User: What is the target, and where does the binder sit on it?

Reply: The target is an anti-sigma factor antagonist from Actinomycetota, possibly just one domain of it. The site takes in helices, a strand and loops toward the C-terminal end, along with a tail rich in proline and small hydrophobic residues. The binder is a nanobody of 115 residues. Every structure and binding effect discussed here is a computed prediction, not a measurement.

User: The target sequence is: MGDGQGPAVLELEGEYDLDTVPEIDRFLRRTLGPLYHQDHLVIDLAGTTFVDSSFIAFLVRLASTLRARKRELLLVRPRGQVRKVFGIVGLANVVPVFETVEAARDSLTGGAVPVIPPAFAPAM

The starting nanobody is: EVQLVESGGGLVQTGDSLRLSCAASGSTFSIYLMAWFRQAPGKQRELVARVSFSGNAEYADFAKVRFTISRDTAKQTVYLQMSSLRPEDTAVYYCAVRSQGRDYWGQGTQVTVSS

This is the structural model for those sequences.
């Protein structure tokens, strides 16, 4: 089967609300196929300028769908209004939210365990 | 800036159980991995267990049978259930998290197991 490619990355541009959220699911089905929820998915929000509660609800539903198949929805690079909304609703406690794509990718590979910094080394 | 608050350490007898807790706060982004480490006197700090955002756990060999790590992701809290404690489990236990490429450590909680 595949050659070990990373998860699909969906870049969202512009505004997402009740009227436009349904287009995301249709786009995903067309682009990644009807089984798109059977693999990890990264949504890049750097170009997303506005979201509302319907978008938040969509993300939570999508995350739950992926998690039922032991896959993760990873959100990266929320900016401006989007970042504020995510903070207000506490989305980072429900869906993995990262500042960078690198941090999201690191999380899927098991991530390095925390490194013991020299400042915490025992005095000898 | 992530802040970690540990609790649950203490003096117990061989064979006892003990549950450690660590609550994380101050992160605006997700904490994907939460972990427990321990350091016995004169030894290097070592991983005990770690758990992912979705609950997948990994254990050091010495911990696989007697210890259980879990988390409540909504509360940003990680737990270590320790059973059948032995004197060699005596150590300072540290909560640790990785957030956005940075590692954060608690101050540690002492666990002492008397014979």
């Amino acid at each position: 089967m595949g050659d070990g490619q990373g998860p699909a990355v969906l870049e969202l541009e512009g505004e997402y609300d009740l009227d436009t959220v349904p287009e995301i699911d249709r786009f995903l089905r067309r682009t990644l196929g009807p089984l798109y929820h059977q693999d990890h998915l990264v949504i890049d929000l750097a170009g997303t300028t506005f979201v509302d509660s319907s978008f938040i609800a969509f993300l939570v539903r999508l995350a739950s769908t992926l998690r039922a198949r032991k896959r993760e929805l990873l959100l990266v690079r929320p900016r401006g209004q989007v970042r504020k909304v995510f903070g207000i609703v506490g989305l980072a406690n429900v869906v993995p939210v990262f500042e960078t794509v690198e941090a999201a990718r690191d999380s899927l590979t098991g991530g390095a365990v925390p490194v013991i910094p020299p400042a915490f080394a025992p005095a000898m | 800036e992530v802040q970690l608050v540990e609790s649950g350490g203490g003096l117990v007898q061989t064979g006892d159980s003990l549950r450690l807790s660590c609550a994380a706060s101050g992160s605006t982004f997700s904490i994907y991995l939460m972990a427990w480490f321990r350091q016995a006197p004169g030894k290097q700090r070592e991983l005990v267990a770690r758990v992912s955002f979705s609950g997948n756990a990994e254990y050091a060999d010495f911990a696989k049978v007697r210890f259980t790590i879990s988390r409540d992701t909504a509360k940003q809290t990680v737990y270590l259930q320790m059973s059948s404690l032995r004197p060699e489990d005596t150590a300072v236990y540290y909560c640790a998290v990785r957030s956005q490429g940075r590692d954060y450590w608690g101050q540690g909680t002492q666990v002492t197991v008397s014979s």

How do they meet?

Reply: Counting sequentially along each chain, without antibody numbering, the binder's CDR1 lies along target V95 to E99, and its CDR2 reaches target E72, N93 to P96 and the start of the tail. CDR3 and framework residues follow the tail out to target P117.

User: With Y to L at position 32 and F to L at position 53, would the binder lose grip on the target?

Reply: Yes, its predicted grip loosens greatly. In CDR1, Y32 rests on target F98 and S107, while F53 in CDR2 covers target N93 to P96. The variant has no reliable pose. Leucine may be too small to replace a flat ring, but either replacement could be responsible.

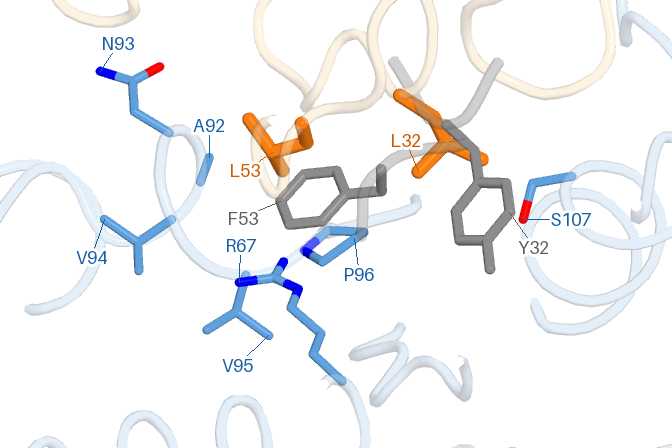
F to L at 53 and Y to L at 32 near target N93 to P96 and S107, with old side chains gray, new ones orange and target residues blue. Dashes in these pictures mark polar contacts in a single prediction; only those that persist from model to model count as bonds in the text.

User: Does L to H at position 33 sacrifice binding strength?

Reply: No, predicted strength improves. This CDR1 position trades contact with target G111 for target V113, and binder R98 gains contact with target P114. The ring may seat the tail better. This variant becomes the best design so far.

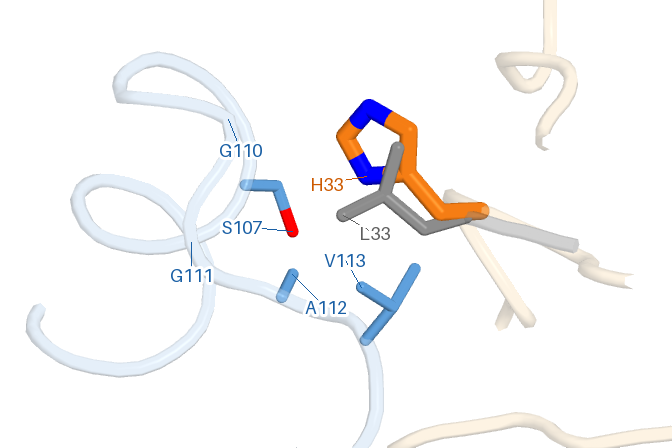
L to H at 33, with target G111 and V113.

User: Does F to G at position 29 make it a weaker binder?

Reply: Yes, it is predicted to be weaker. F29, in CDR1, nestles among target P78, R83, V97, F98 and E99, whereas glycine only grazes V97. Binder S30 also loses its hydrogen bond to the target V95 backbone. A new bond from binder T28 to target E99 apparently cannot make up for the missing ring.

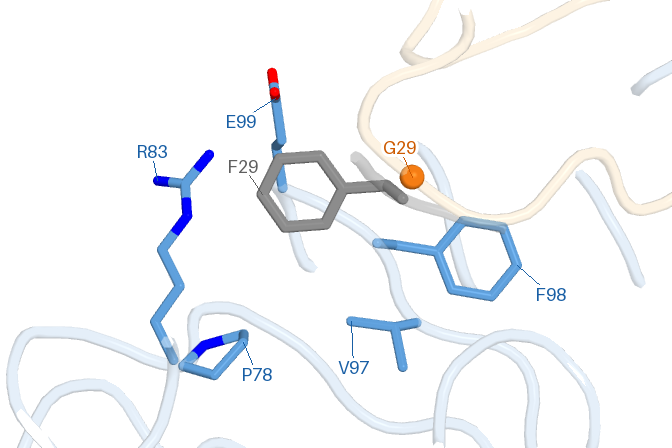
F to G at 29, with target P78, R83 and V97 to E99.

User: True or false: F to D at position 29, R to S at position 50 and R to Y at position 98 together favor binding.

Reply: False; they strongly disfavor predicted binding, and no dependable pose emerges. Besides removing the F29 ring, they take away arginines in CDR2 and CDR3 that hydrogen-bond to the target backbone at G110 and G111, respectively. The individual costs cannot be separated.

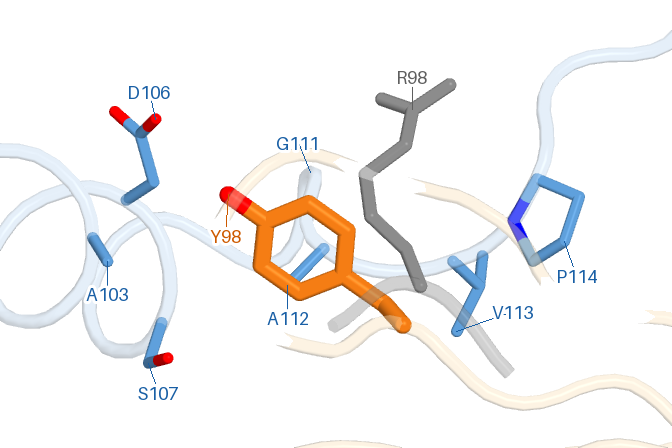
R to Y at 98, laid onto the earlier design's pose, with target G111 to P114.

User: Do A to V at position 35 and R to G at position 98 compromise recognition?

Reply: Yes, modelled recognition is severely compromised, leaving the pose uncertain. A35 in CDR1 only brushes target V113, while R98 lies along target G111 to P114. Glycine may leave the tail unsupported, or valine may crowd its surroundings.

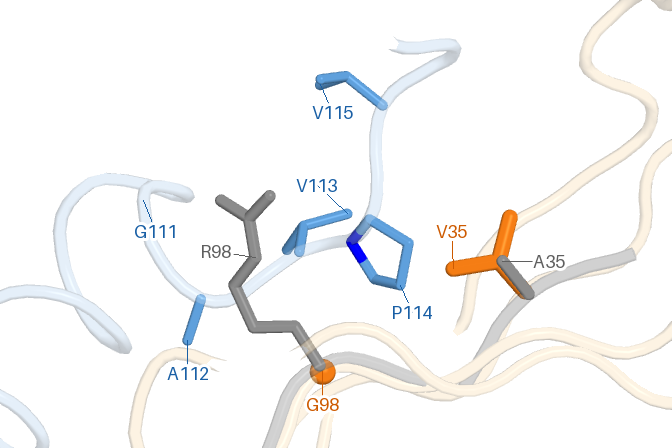
R to G at 98 and A to V at 35, with target G111 to V115.

User: Does a variant with F to K at position 29, F to I at position 53 and R to N at position 98 outperform the best design so far?

Reply: No, it is predicted to underperform by far, with no trustworthy pose. It gives up the ring beside target P78, the ring over target A92 to P96 and the long side chain along the tail. Any of these losses could matter.

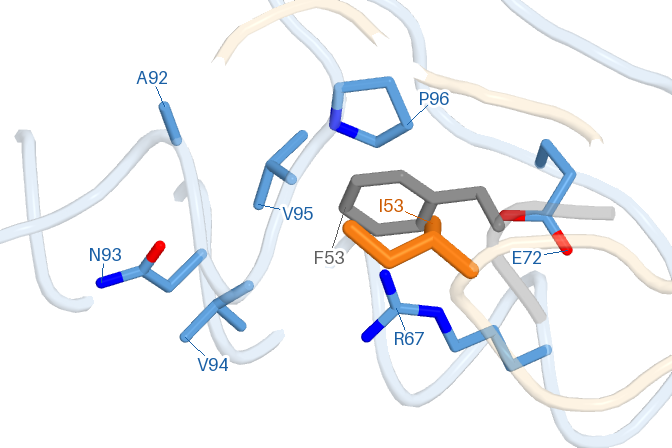
F to I at 53, with target A92 to P96.

User: Would F to V at position 29 loosen the grip?

Reply: Yes, the computed grip loosens. Valine still touches target F98 and E99 but no longer reaches P78, R83 or V97, although binder H33 picks up target A112. Together with the glycine result, this suggests that position 29 needs size as well as hydrophobicity.

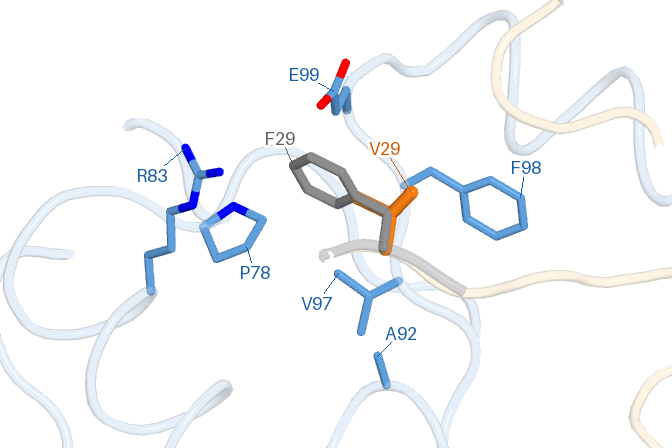
F to V at 29, with target P78, R83, F98 and E99.

User: Does D to Y at position 103 cost binding strength?

Reply: Yes, predicted strength falls. Both side chains rest on target P114 from CDR3, but contacts shift elsewhere. Binder R98 gains a salt bridge to target D106, S54 bonds to target R67, and H33 meets target G110. Meanwhile binder F37, R50 and A96 lose target I116, V113 and P114, respectively. The lost tail packing may outweigh the gains.

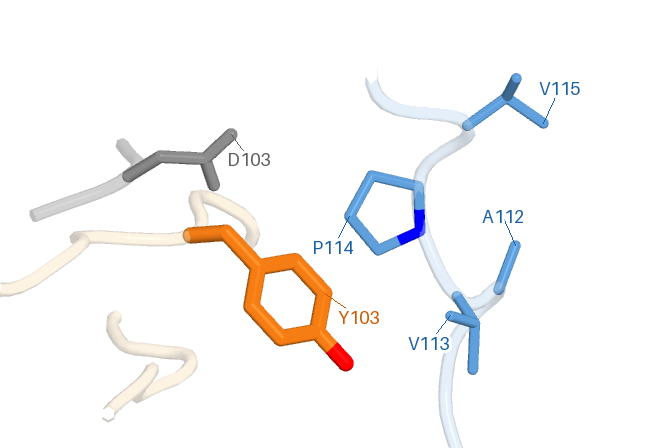
D to Y at 103, with target A112 to V115.

User: Is the binder weaker with H to S at position 33?

Reply: Yes, much weaker in the prediction. Histidine leans on target V113, and with serine no convincing pose remains. Since leucine also supports a pose, this position probably needs enough bulk to meet the tail.

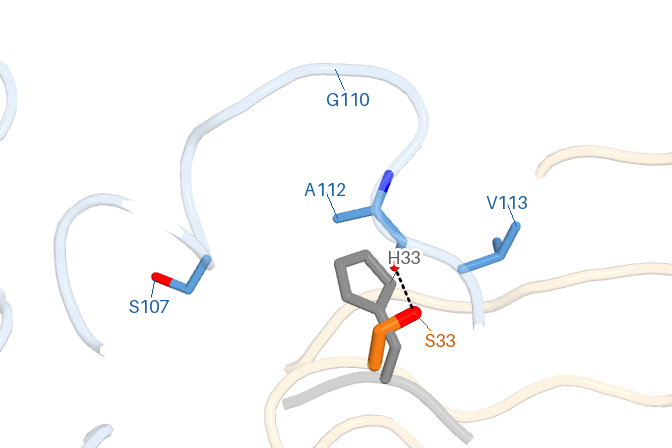
H to S at 33, with target G110, A112 and V113.

User: True or false: Q to D at position 100 favors binding.

Reply: False; predicted binding is about the same. Q100, in CDR3, touches target E99 and hydrogen-bonds to its backbone. Aspartate loses that bond and brings a like charge near E99, so the contacts do not explain why it is tolerated. The glutamine stays.

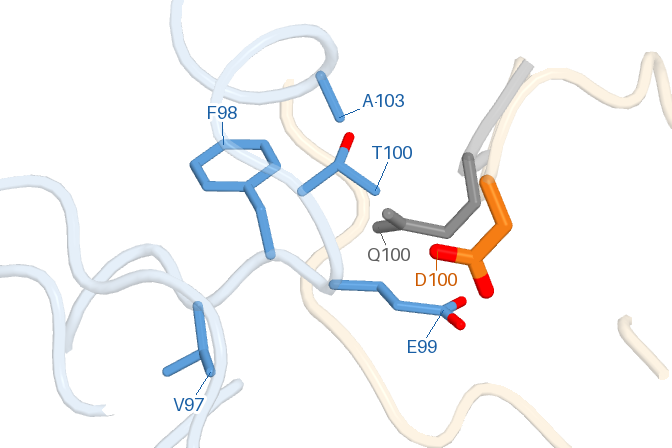
Q to D at 100, with target F98, E99 and T100.

User: Is recognition compromised by S to D at position 54, R to W at position 98 and Q to L at position 100?

Reply: Yes, computed recognition suffers greatly, and the binder cannot be reliably placed. S54, in CDR2, sits against target R67, and aspartate there could approach the acidic target E72. The other replacements remove side chains that bond to the target backbone at G111 and E99. None is tested alone.

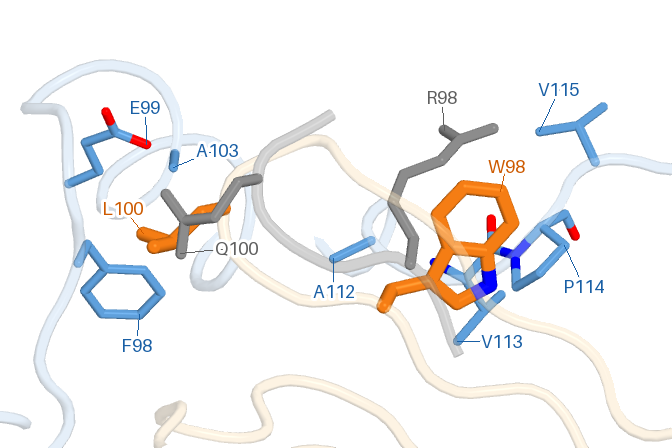
R to W at 98 and Q to L at 100, laid onto the earlier design's pose, with target E99 and A112 to P114.

User: Does V to M at position 97 outperform the best design so far?

Reply: No, it falls far behind in predicted binding, without a credible pose. Binder V97 has only glancing contact with target P114, which hardly explains this. The longer methionine may disturb the base of CDR3.

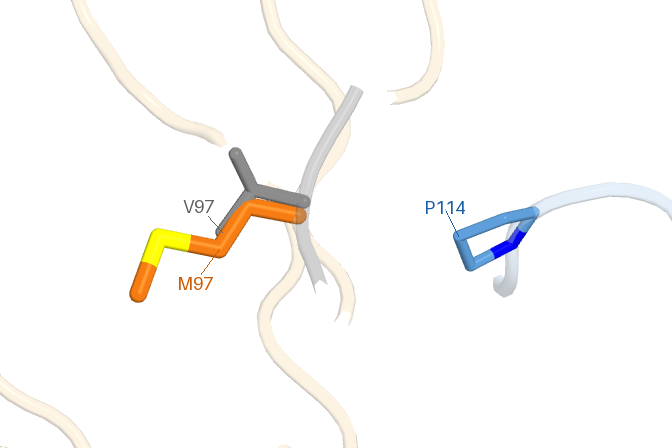
V to M at binder position 97, with target P114.

User: With T to G at position 28, F to W at position 29 and Q to E at position 100, would the binder lose grip?

Reply: No, its predicted grip tightens. Position 28 in CDR1 hardly meets the target either way. W29 keeps phenylalanine's partners, perhaps filling the space more fully. Despite the like charge of target E99, binder E100 keeps the backbone bond there, adds bonds to target T100 and touches target F98. Binder H33 and A35 also gain tail contacts. No replacement can take sole credit, and all three enter the best design so far.

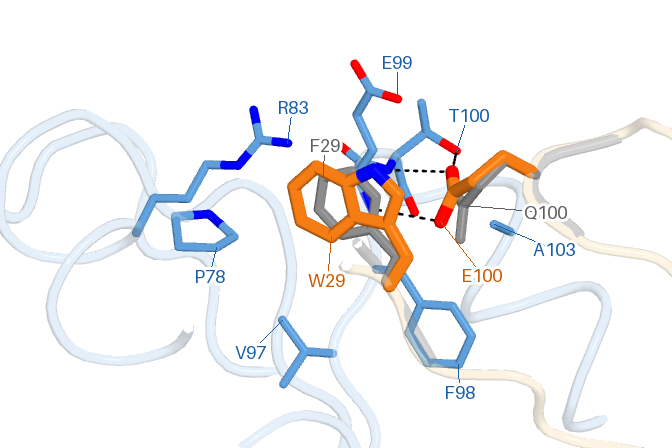
F to W at 29 and Q to E at 100, with target P78, R83 and V97 to T100.

User: Do S to R at position 30, F to S at position 53 and R to S at position 98 sacrifice strength?

Reply: Yes, a great deal of predicted strength is lost, along with any clear pose. S30, in CDR1, hydrogen-bonds to the target backbone at A92, V95 and V97, a snug spot where arginine probably cannot fit. The new serines also strip away packing on target A92 to P96 and the tail, so the cause is unresolved.

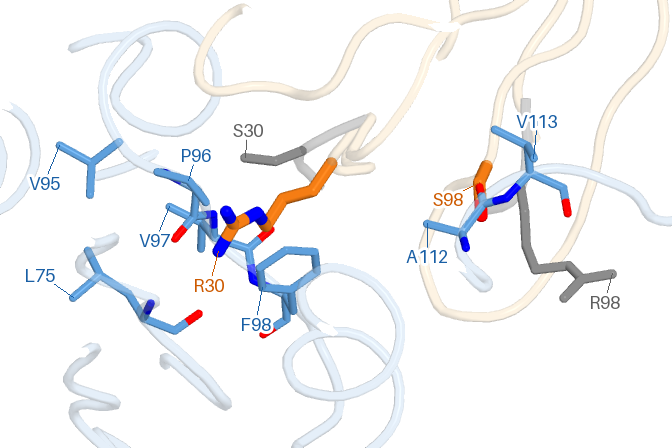
S to R at 30 and R to S at 98, laid onto the earlier design's pose, with target V95 to F98, A112 and V113.

User: Do Y to S at position 32 and D to Y at position 103 make a weaker binder?

Reply: Not weaker; it is predicted to be stronger. S32 keeps target F98 and S107 while giving up E72 and P96, and Y103 stays on target P114. Binder S30 gains target F98, H33 shifts to target G110, and F37 takes over target V113 from H33 and A35. Tyrosine at 103 was unfavorable alone on an earlier design, so its effect may depend on S32 or the intervening replacements. Both join the best design so far.

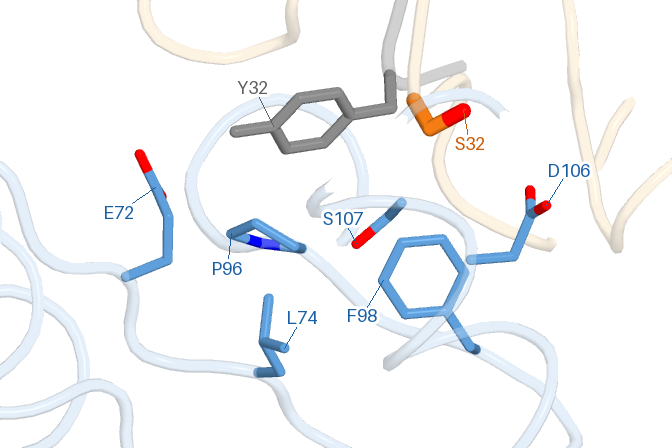
Y to S at 32, with target E72, P96, F98 and S107.

User: True or false: G to D at position 101 with Y to R at position 103 favors binding.

Reply: False; the pair strongly disfavors predicted binding. G101, in CDR3, skims target D106, whereas aspartate makes no lasting contact and may be repelled. R103 still meets target P114, but framework R45 loses its backbone bond and packing with target I116, and L47 loses target V113. The tail seems to slip off the framework.

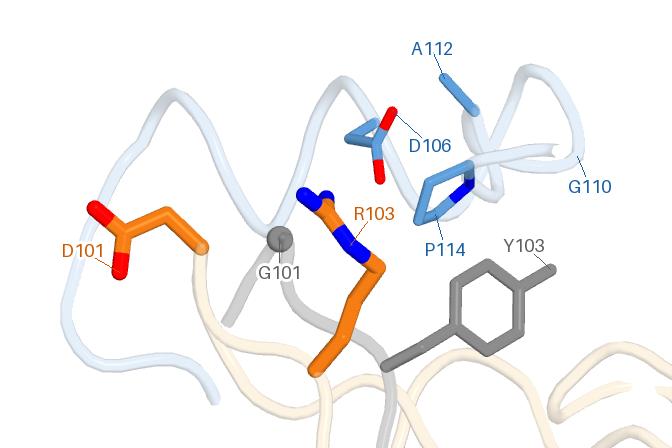
Y to R at 103 and G to D at 101, with target D106 and P114.

User: Do G to P at position 28, R to A at position 98 and Y to D at position 103 compromise recognition?

Reply: Yes, predicted recognition is compromised. Contacts at 28 and 103 barely change. Alanine touches target A112 and V113 but cannot make R98's salt bridge to target D106 or its bond to the target G110 backbone. Binder H33 and R50 regain tail contacts, while F37 loses target V113 and R45 its backbone bond to target I116. The missing polar links are a plausible cause, though not an isolated one.

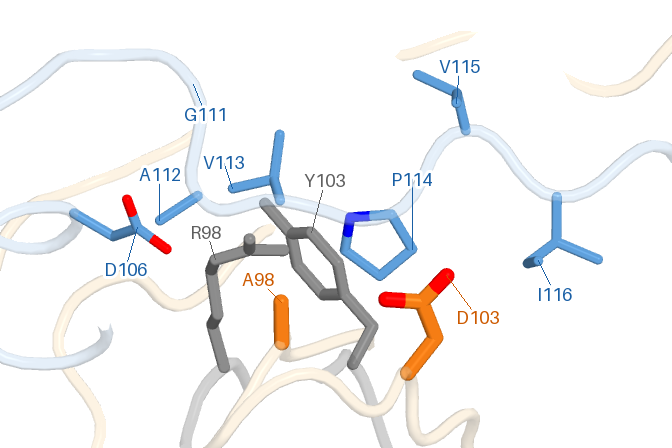
R to A at 98 and Y to D at 103, with target D106 and A112 to P114.

User: Does S to E at position 54 outperform the best design so far?

Reply: No, its computed binding is far poorer, with no settled pose. S54 rests against target R67 and hydrogen-bonds to target E72. Glutamate might seem a good partner for R67, but it likely crowds the spot and repels E72.

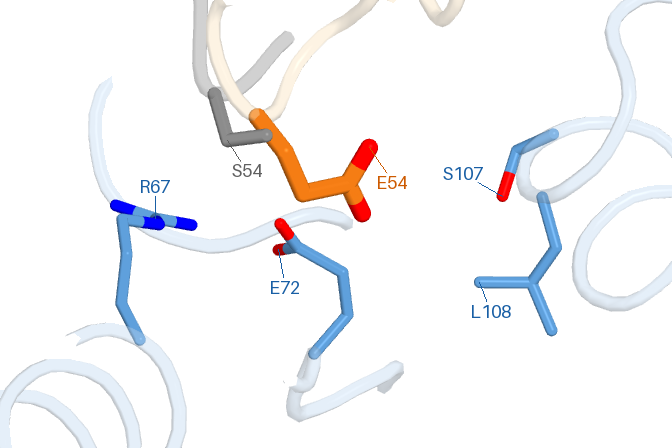
S to E at 54, laid onto the earlier design's pose, with target R67 and E72.

User: Which design is best overall?

Reply: The one carrying G28, W29, S32, H33, E100 and Y103. Its predicted binding is far better than the starting design's, and its interface is modelled with confidence.

Its sequence is: EVQLVESGGGLVQTGDSLRLSCAASGSGWSISHMAWFRQAPGKQRELVARVSFSGNAEYADFAKVRFTISRDTAKQTVYLQMSSLRPEDTAVYYCAVRSEGRYYWGQGTQVTVSS

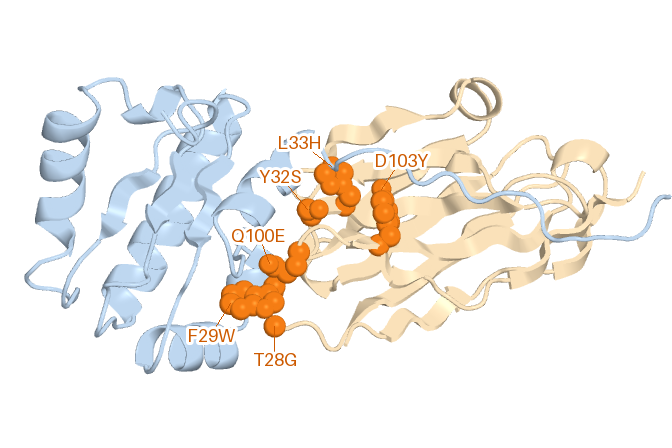
The whole final complex, with the target pale blue, the binder pale orange and side chains that differ from the start as orange spheres.

User: What does this target want from a binder?

Reply: The predictions favor a large aromatic at binder position 29, set among target P78, R83 and V97 to E99, and a bulky residue at 33, with histidine the best tried. They favor a small hydrogen-bonding residue at 54, beside target R67 and E72.

The best design also keeps S30 bonded to the target backbone, F53 over target V94 to P96, and R98 paired with target D106, though these are only replaced in combinations. Its R50 bonds to the start of the tail, and framework F37, R45, L47 and W105 hold target V113, P114 and I116. Position 100 tolerates an acid, while S32 and Y103 are supported only as a pair.

The predictions argue against shrinking positions 29 or 33, placing glutamate at 54 or methionine at 97, and making replacements that pull the target's tail off the framework.